Minibinder mutants against a DUF7793 domain-containing protein

The target was a DUF7793 domain-containing protein from Bacteroidota, possibly a single domain of it.

Target sequence: MALHFRADGILHVNVITEQEVTAEQVKETVDFTKNILKGERVPHLITTEKPYVIPNNEAREYLASKHREEISCADAYILKSLAQKIIAKFYIRINKPRIPTNFFTDNDSAIIWLKTFI

Starting binder sequence: MPRRKAYVYRIRFRGKTRYLVVIKDENPVDIVFLLDMSLEEALRVARRMGLLDNAEVIYEGELEN

This is the structural model for those sequences.
């Protein structure tokens, strides 16, 4: 994971792995982020380097949990593939994230949306 | 001559090595943490993200907390 604390207040999380995202990876990233933010919540932009990378079931459960809410006030995911779009629909319907969550195909639209939560 | 400076630090967090890149431009400042990768991989990722564009890379060594 690369965590870019942008000067505009958005946290950009860039997922580097070519494999599925695991709950352990999400938990470690959330724990690290929590240590830096010290109780503050910021909007997140989430990207993957590879278009077919998706979170597994346990990772989605963690992403929808209260642990995510502790560091994020809004999540914007950049979707590059059909697989990611299918998983995004499942994530909303079944896992029901606790924070405002939206999906985009371009970074600029996502950033505009995220800035409404600053 | 680069207009920016990218300071590279090595950090330990819960027994794991992380890399911190602090990009000092005027204001505001960009901060990037590179998790679970070697220094070489961290720099390649930072370059792919455009964070090292027009920047002098300065290695500062280990950073505590």

Every structure here was modelled, and every effect on binding is a computational judgment of the modelled interface rather than a measurement.

With K16R, predicted binding stayed put. K16, on the binder's second strand, formed a salt bridge with E28 on a target helix, and arginine made the same bridge. Either long, positive side chain appeared able to reach the carboxylate. The starting design remained the parent.

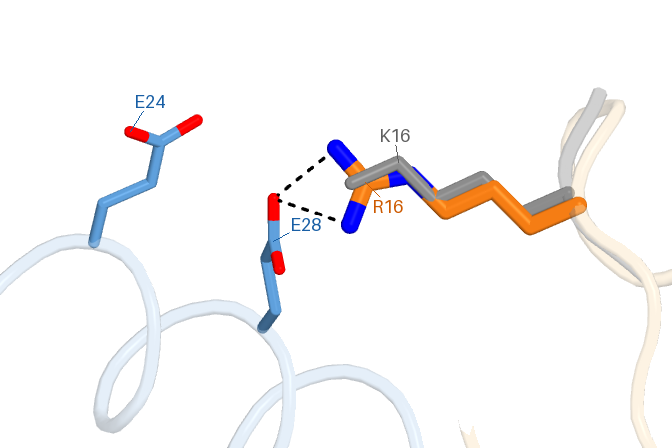
K16R near target E24 and E28, with the old side chain in gray, the new one in orange and target residues in blue. The close-ups each come from a single predicted structure, whose polar contacts are dashed; the text follows the consensus of the predictions, so the two can differ.

With I31V in place, the target was predicted to be held about as tightly as before. This position on the binder's third strand hydrogen-bonded to target F5, backbone to backbone, in both versions. Such strand pairing does not directly involve the side chain, which may be why removing a methyl group mattered little. The replacement was not kept.

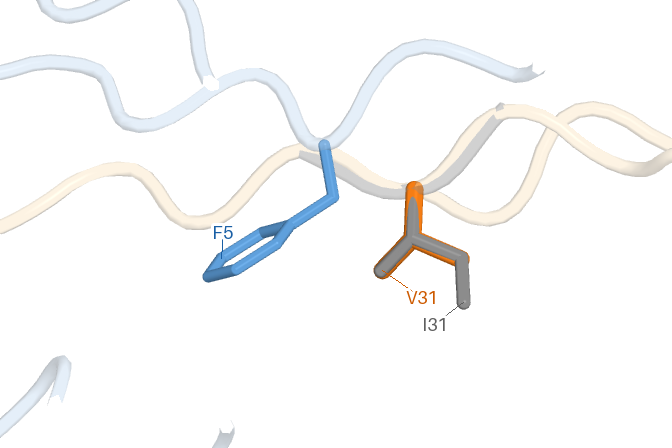
I31V beside target F5.

D30E was likely beneficial for binding, relative to the parent. D30, also on the third strand, lay against target H4 and hydrogen-bonded both to it and to the backbone of target A7. Glutamate kept the H4 interactions and rested against A7 in place of bonding to its backbone. Its extra methylene may have let the carboxylate meet the histidine more comfortably. This mutant became the parent.

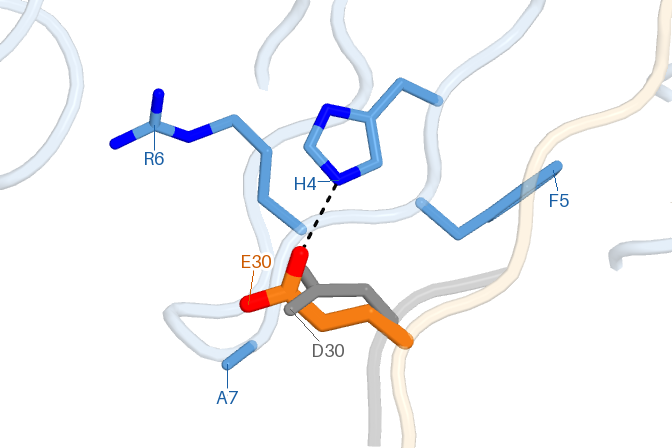
D30E with target H4, F5, R6 and A7.

Predicted binding went up with V32L. In the middle of the binder's third strand, valine had touched target L3 and H4, whereas leucine reached A2 and H4. Binder M49 lost its own contact with A2. The longer nonpolar side chain probably covered this face of the target strand better. V32L was carried forward alongside D30E.

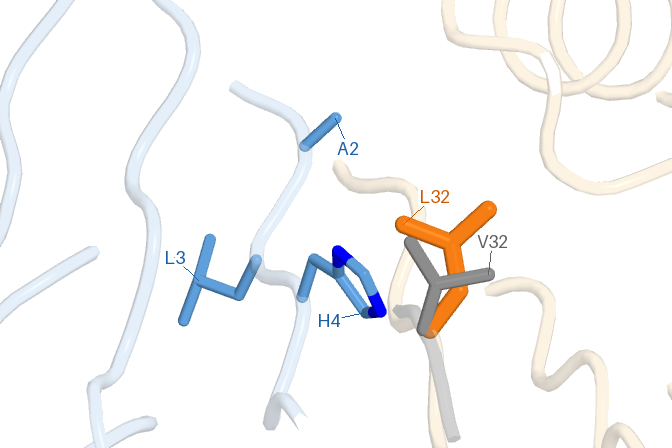
V32L with target A2, L3 and H4.

The V57I mutant was expected to grip the target as firmly as the parent did. Neither valine nor isoleucine at this position on the binder's fourth strand made lasting contact with the target. Binder E30 picked up a contact with target R6, to no evident advantage, and the parent was unchanged.

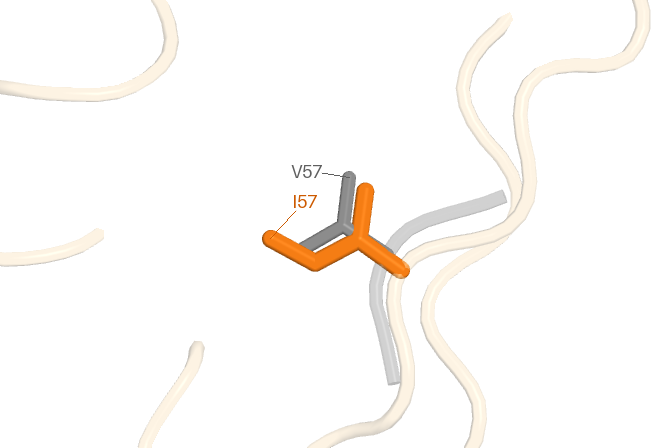
V57I, with no target residue close enough to be drawn.

E30L was predicted to be strongly detrimental to binding. Binder E30 had hydrogen-bonded to target H4 and leaned on H4 and A7, but leucine only grazed H4 and F5. Other contacts shifted too. Binder K16 lost its salt bridge to target E28 while R18 gained one, binder F13 moved from target N35 to E28, and binder F33 lost touch with target F5. Removing the polar anchor at H4 may have unsettled the whole arrangement. The mutant was dropped.

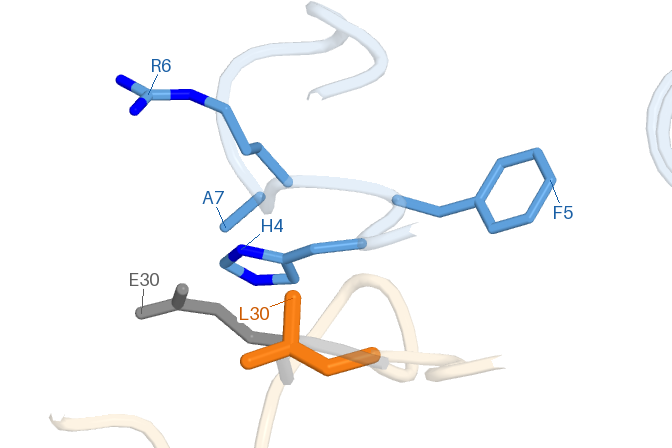
E30L with target H4, F5, R6 and A7.

With D36R, modelled binding fell sharply. D36, in the loop after the binder's third strand, sat close to the like charge of target E28. Arginine lay against E28 and formed a salt bridge with it, binder R18 also bridged to E28, and binder L34 reached target A2. These contacts looked favorable and did not explain the loss. Aspartate stayed, a reminder that fixing an apparent charge conflict need not improve a design.

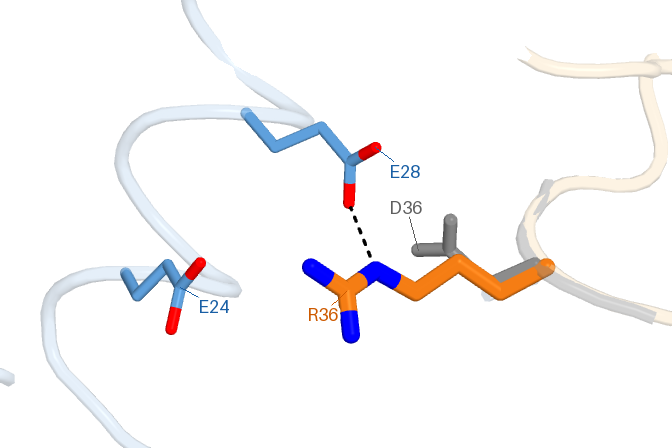
D36R near target E24 and E28.

With I31E adopted, the target was predicted to be held more tightly. Glutamate made the same backbone hydrogen bond to target F5 as isoleucine had, and neighboring binder E30 gained a contact with target R6. That contact had also appeared with V57I without benefit, so it was not a sufficient explanation. A polar side chain may simply have suited this spot on the strand better than a hydrophobic one. The parent now carried D30E+I31E+V32L.

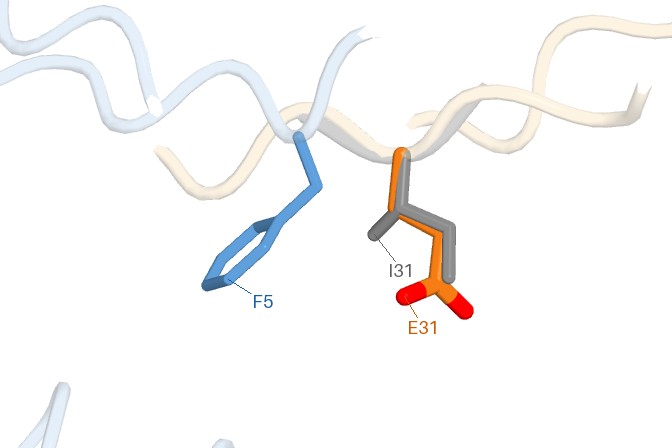
I31E beside target F5.

K16H was likely detrimental to binding, compared with this parent. The salt bridge from binder K16 to target E28 disappeared, and histidine found no stable partner on the target. Histidine is shorter than lysine or arginine and mostly uncharged at neutral pH, so the position seemed to need reach, positive charge or both. Lysine was retained.

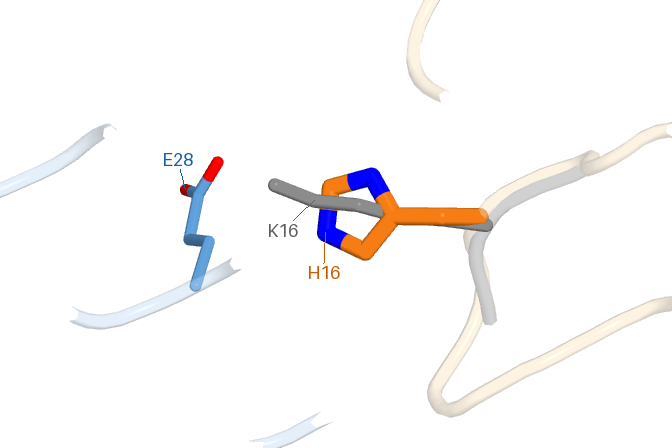
K16H near target E28.

Predicted binding dropped steeply with M49L. M49, on the binder's helix, had lain against target N14, while leucine contacted target H4 instead. Binder E30 no longer rested against target H4 or R6, binder L32 lost target A2, and binder R14 pressed against target D31 and came near the like charge of K27. The branched side chain may have crowded the residues already gathered around H4. The replacement was discarded.

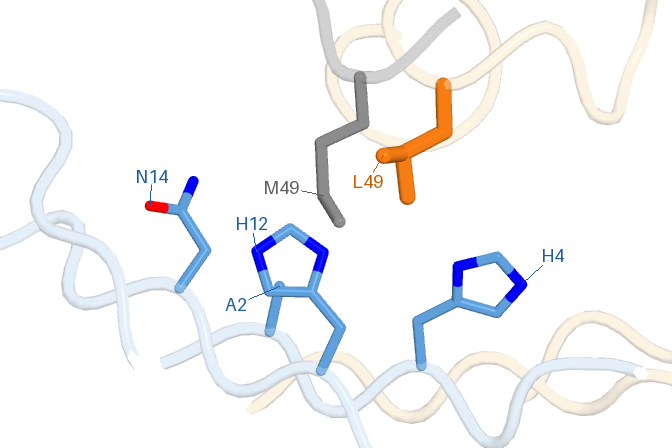
M49L with target A2, H4, H12 and N14.

With the reversion E30D, the target was expected to be held more weakly. Aspartate still touched target H4 and hydrogen-bonded to the backbone of A7, but it lacked glutamate's hydrogen bond to H4 and its contact with R6. This agreed with the earlier D30E result and suggested that length mattered here, since the charge was the same. The parent kept E30.

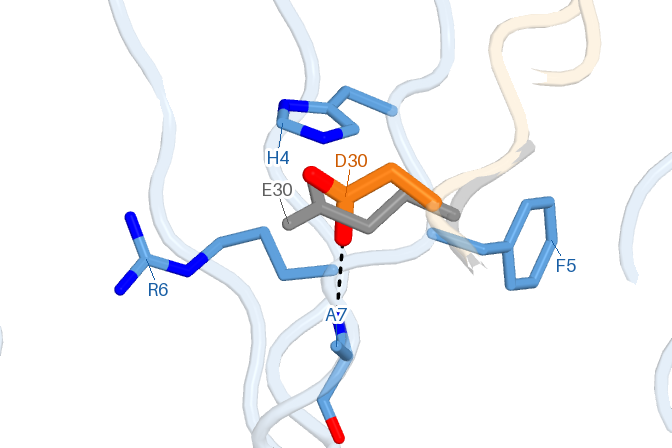
E30D with target H4, F5, R6 and A7.

E31N was likely neutral for binding, relative to the parent. The backbone hydrogen bond to target F5 persisted, and binder E30 added one to the backbone of target A7. Since uncharged asparagine did about as well as glutamate, the earlier gain over isoleucine probably reflected polarity more than negative charge. The parent stayed as it was.

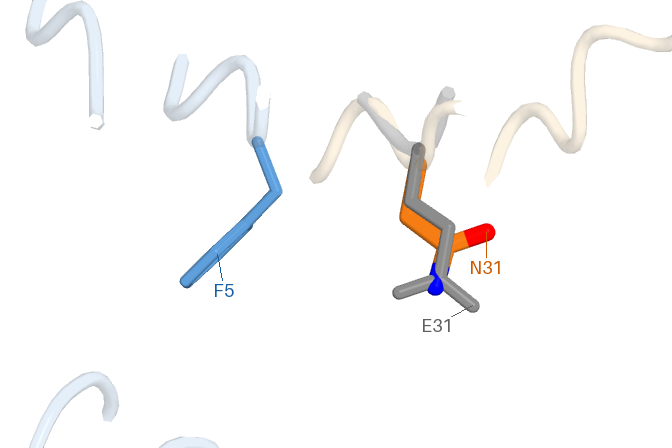
E31N beside target F5.

When E30L was tried on the parent that now included E31, predicted binding went down a long way. Leucine touched target H4 but could not hydrogen-bond to it, and it gave up the contacts with R6 and A7. Binder R14 again settled against target D31, close to the positive K27. The K16 salt bridge survived this time, which pointed to the missing interactions at position 30 as the common cause in both backgrounds. The mutant was set aside.

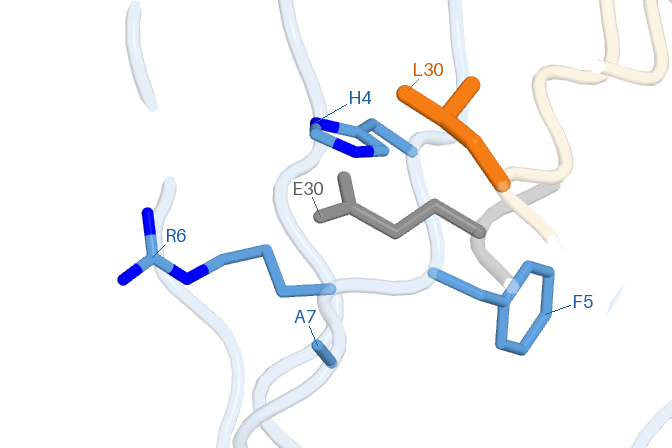
E30L, in the E31 background, with target H4, F5, R6 and A7.

The D36M mutant was predicted to hold the target far more weakly than the parent. Methionine removed the negative charge near target E28 and contacted target I16. Binder R18 bridged to E28, as it had with D36R, and binder E30 no longer lay snugly against target H4. With both a positive and a nonpolar replacement faring badly, aspartate may have been shaping the binder's loop or holding R18 in place, though the contacts did not establish this. D36 was kept.

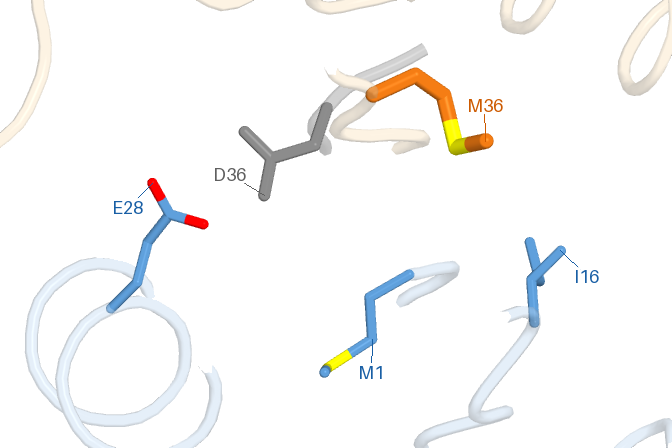
D36M with target M1, I16 and E28.

L32Y was likely very detrimental to binding. Tyrosine touched and hydrogen-bonded to target H4 but abandoned leucine's contact with A2. Binder L34 reached A2 and binder K16 lay against target E28, yet binder E30 stopped resting against target H4 and R6, and binder M49 left target N14. The ring was probably too bulky for a site where leucine had improved on valine, and its new hydrogen bond did not compensate. Leucine stayed.

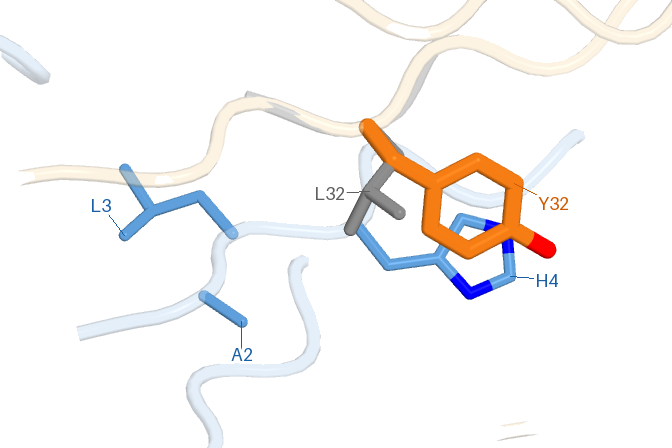
L32Y with target A2, L3 and H4.

Computed binding went down markedly with L51A. L51, in the loop following the binder's helix, had nestled against target H4, and alanine made no consistent contact with the target. No other contacts changed, so the loss probably came from uncovering the histidine, although leucine may also have supported the binder's own fold. The replacement was not adopted.

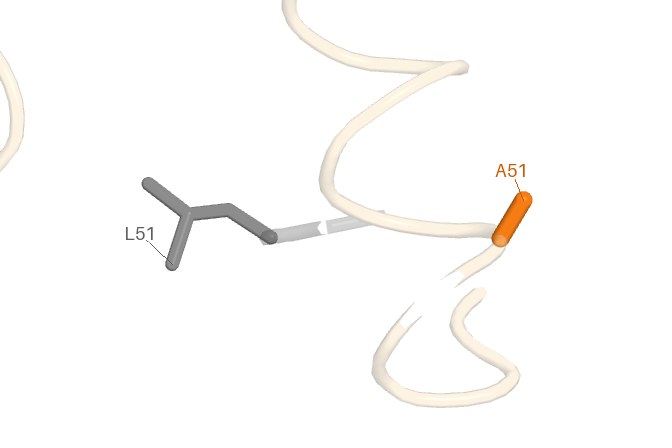
L51A, with the old binder laid onto the new pose and no target residue close enough to be drawn.

With M49F, the hold on the target was predicted to be much weaker. Phenylalanine touched target A2, H4 and H12 in place of methionine's partner, N14. Binder L51 lost target H4, binder E30 lost target R6, and binder R14 shifted against target D31 and toward K27. Like leucine at this position, the ring seemed to intrude around H4 at its neighbors' expense, whereas slender, flexible methionine fitted without doing so. The parent kept M49.

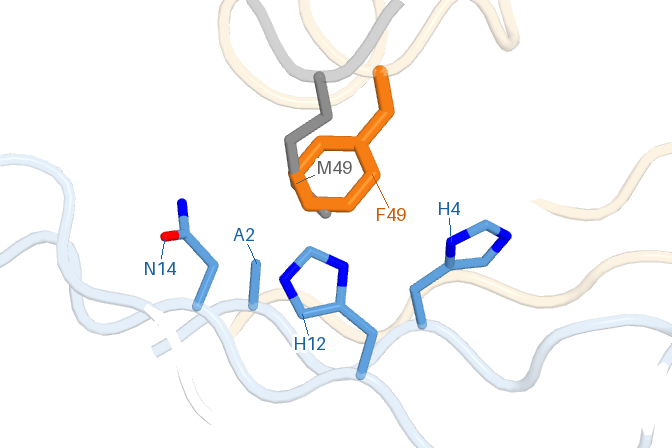
M49F with target A2, H4, H12 and N14.

The best design overall was D30E+I31E+V32L. It was predicted to bind far better than the starting design, and its interface was modelled with confidence.

Final binder sequence: MPRRKAYVYRIRFRGKTRYLVVIKDENPVEELFLLDMSLEEALRVARRMGLLDNAEVIYEGELEN

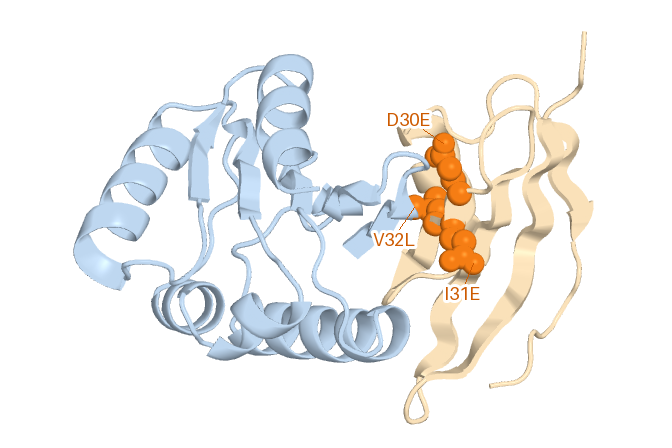
The final complex, with the target in pale blue, the binder in pale orange and the side chains that differ from the start as orange spheres.

The predictions favored a binder that paired its third strand with the target's N-terminal strand, through backbone hydrogen bonds from binder positions 31, 33 and 35 to target F5, L3 and M1. Binder I11, F13, R18, F33 and L35 gathered around F32 on the target's helix, binder R14 and R48 formed salt bridges with target D31 and E49, and binder P28 and V45 touched target A7 and I16. None of these side chains was varied, so their individual importance remained untested.

Among the binder positions that were varied, the models were especially particular about those around target H4. They favored glutamate at 30 to hydrogen-bond with the histidine, leucine at 32 and 51 to cover it, and methionine at 49 reaching to target N14. Elsewhere they preferred a polar residue at 31, either glutamate or asparagine, lysine or arginine at 16 to pair with target E28, and aspartate at 36 despite the nearby like charge.

The predictions argued against shortening position 30 or making it nonpolar, trimming 51 to alanine, and placing tyrosine at 32, leucine or phenylalanine at 49, histidine at 16, or arginine or methionine at 36. On this target, a new contact near H4 was a poor trade in the models when it displaced the ones already there.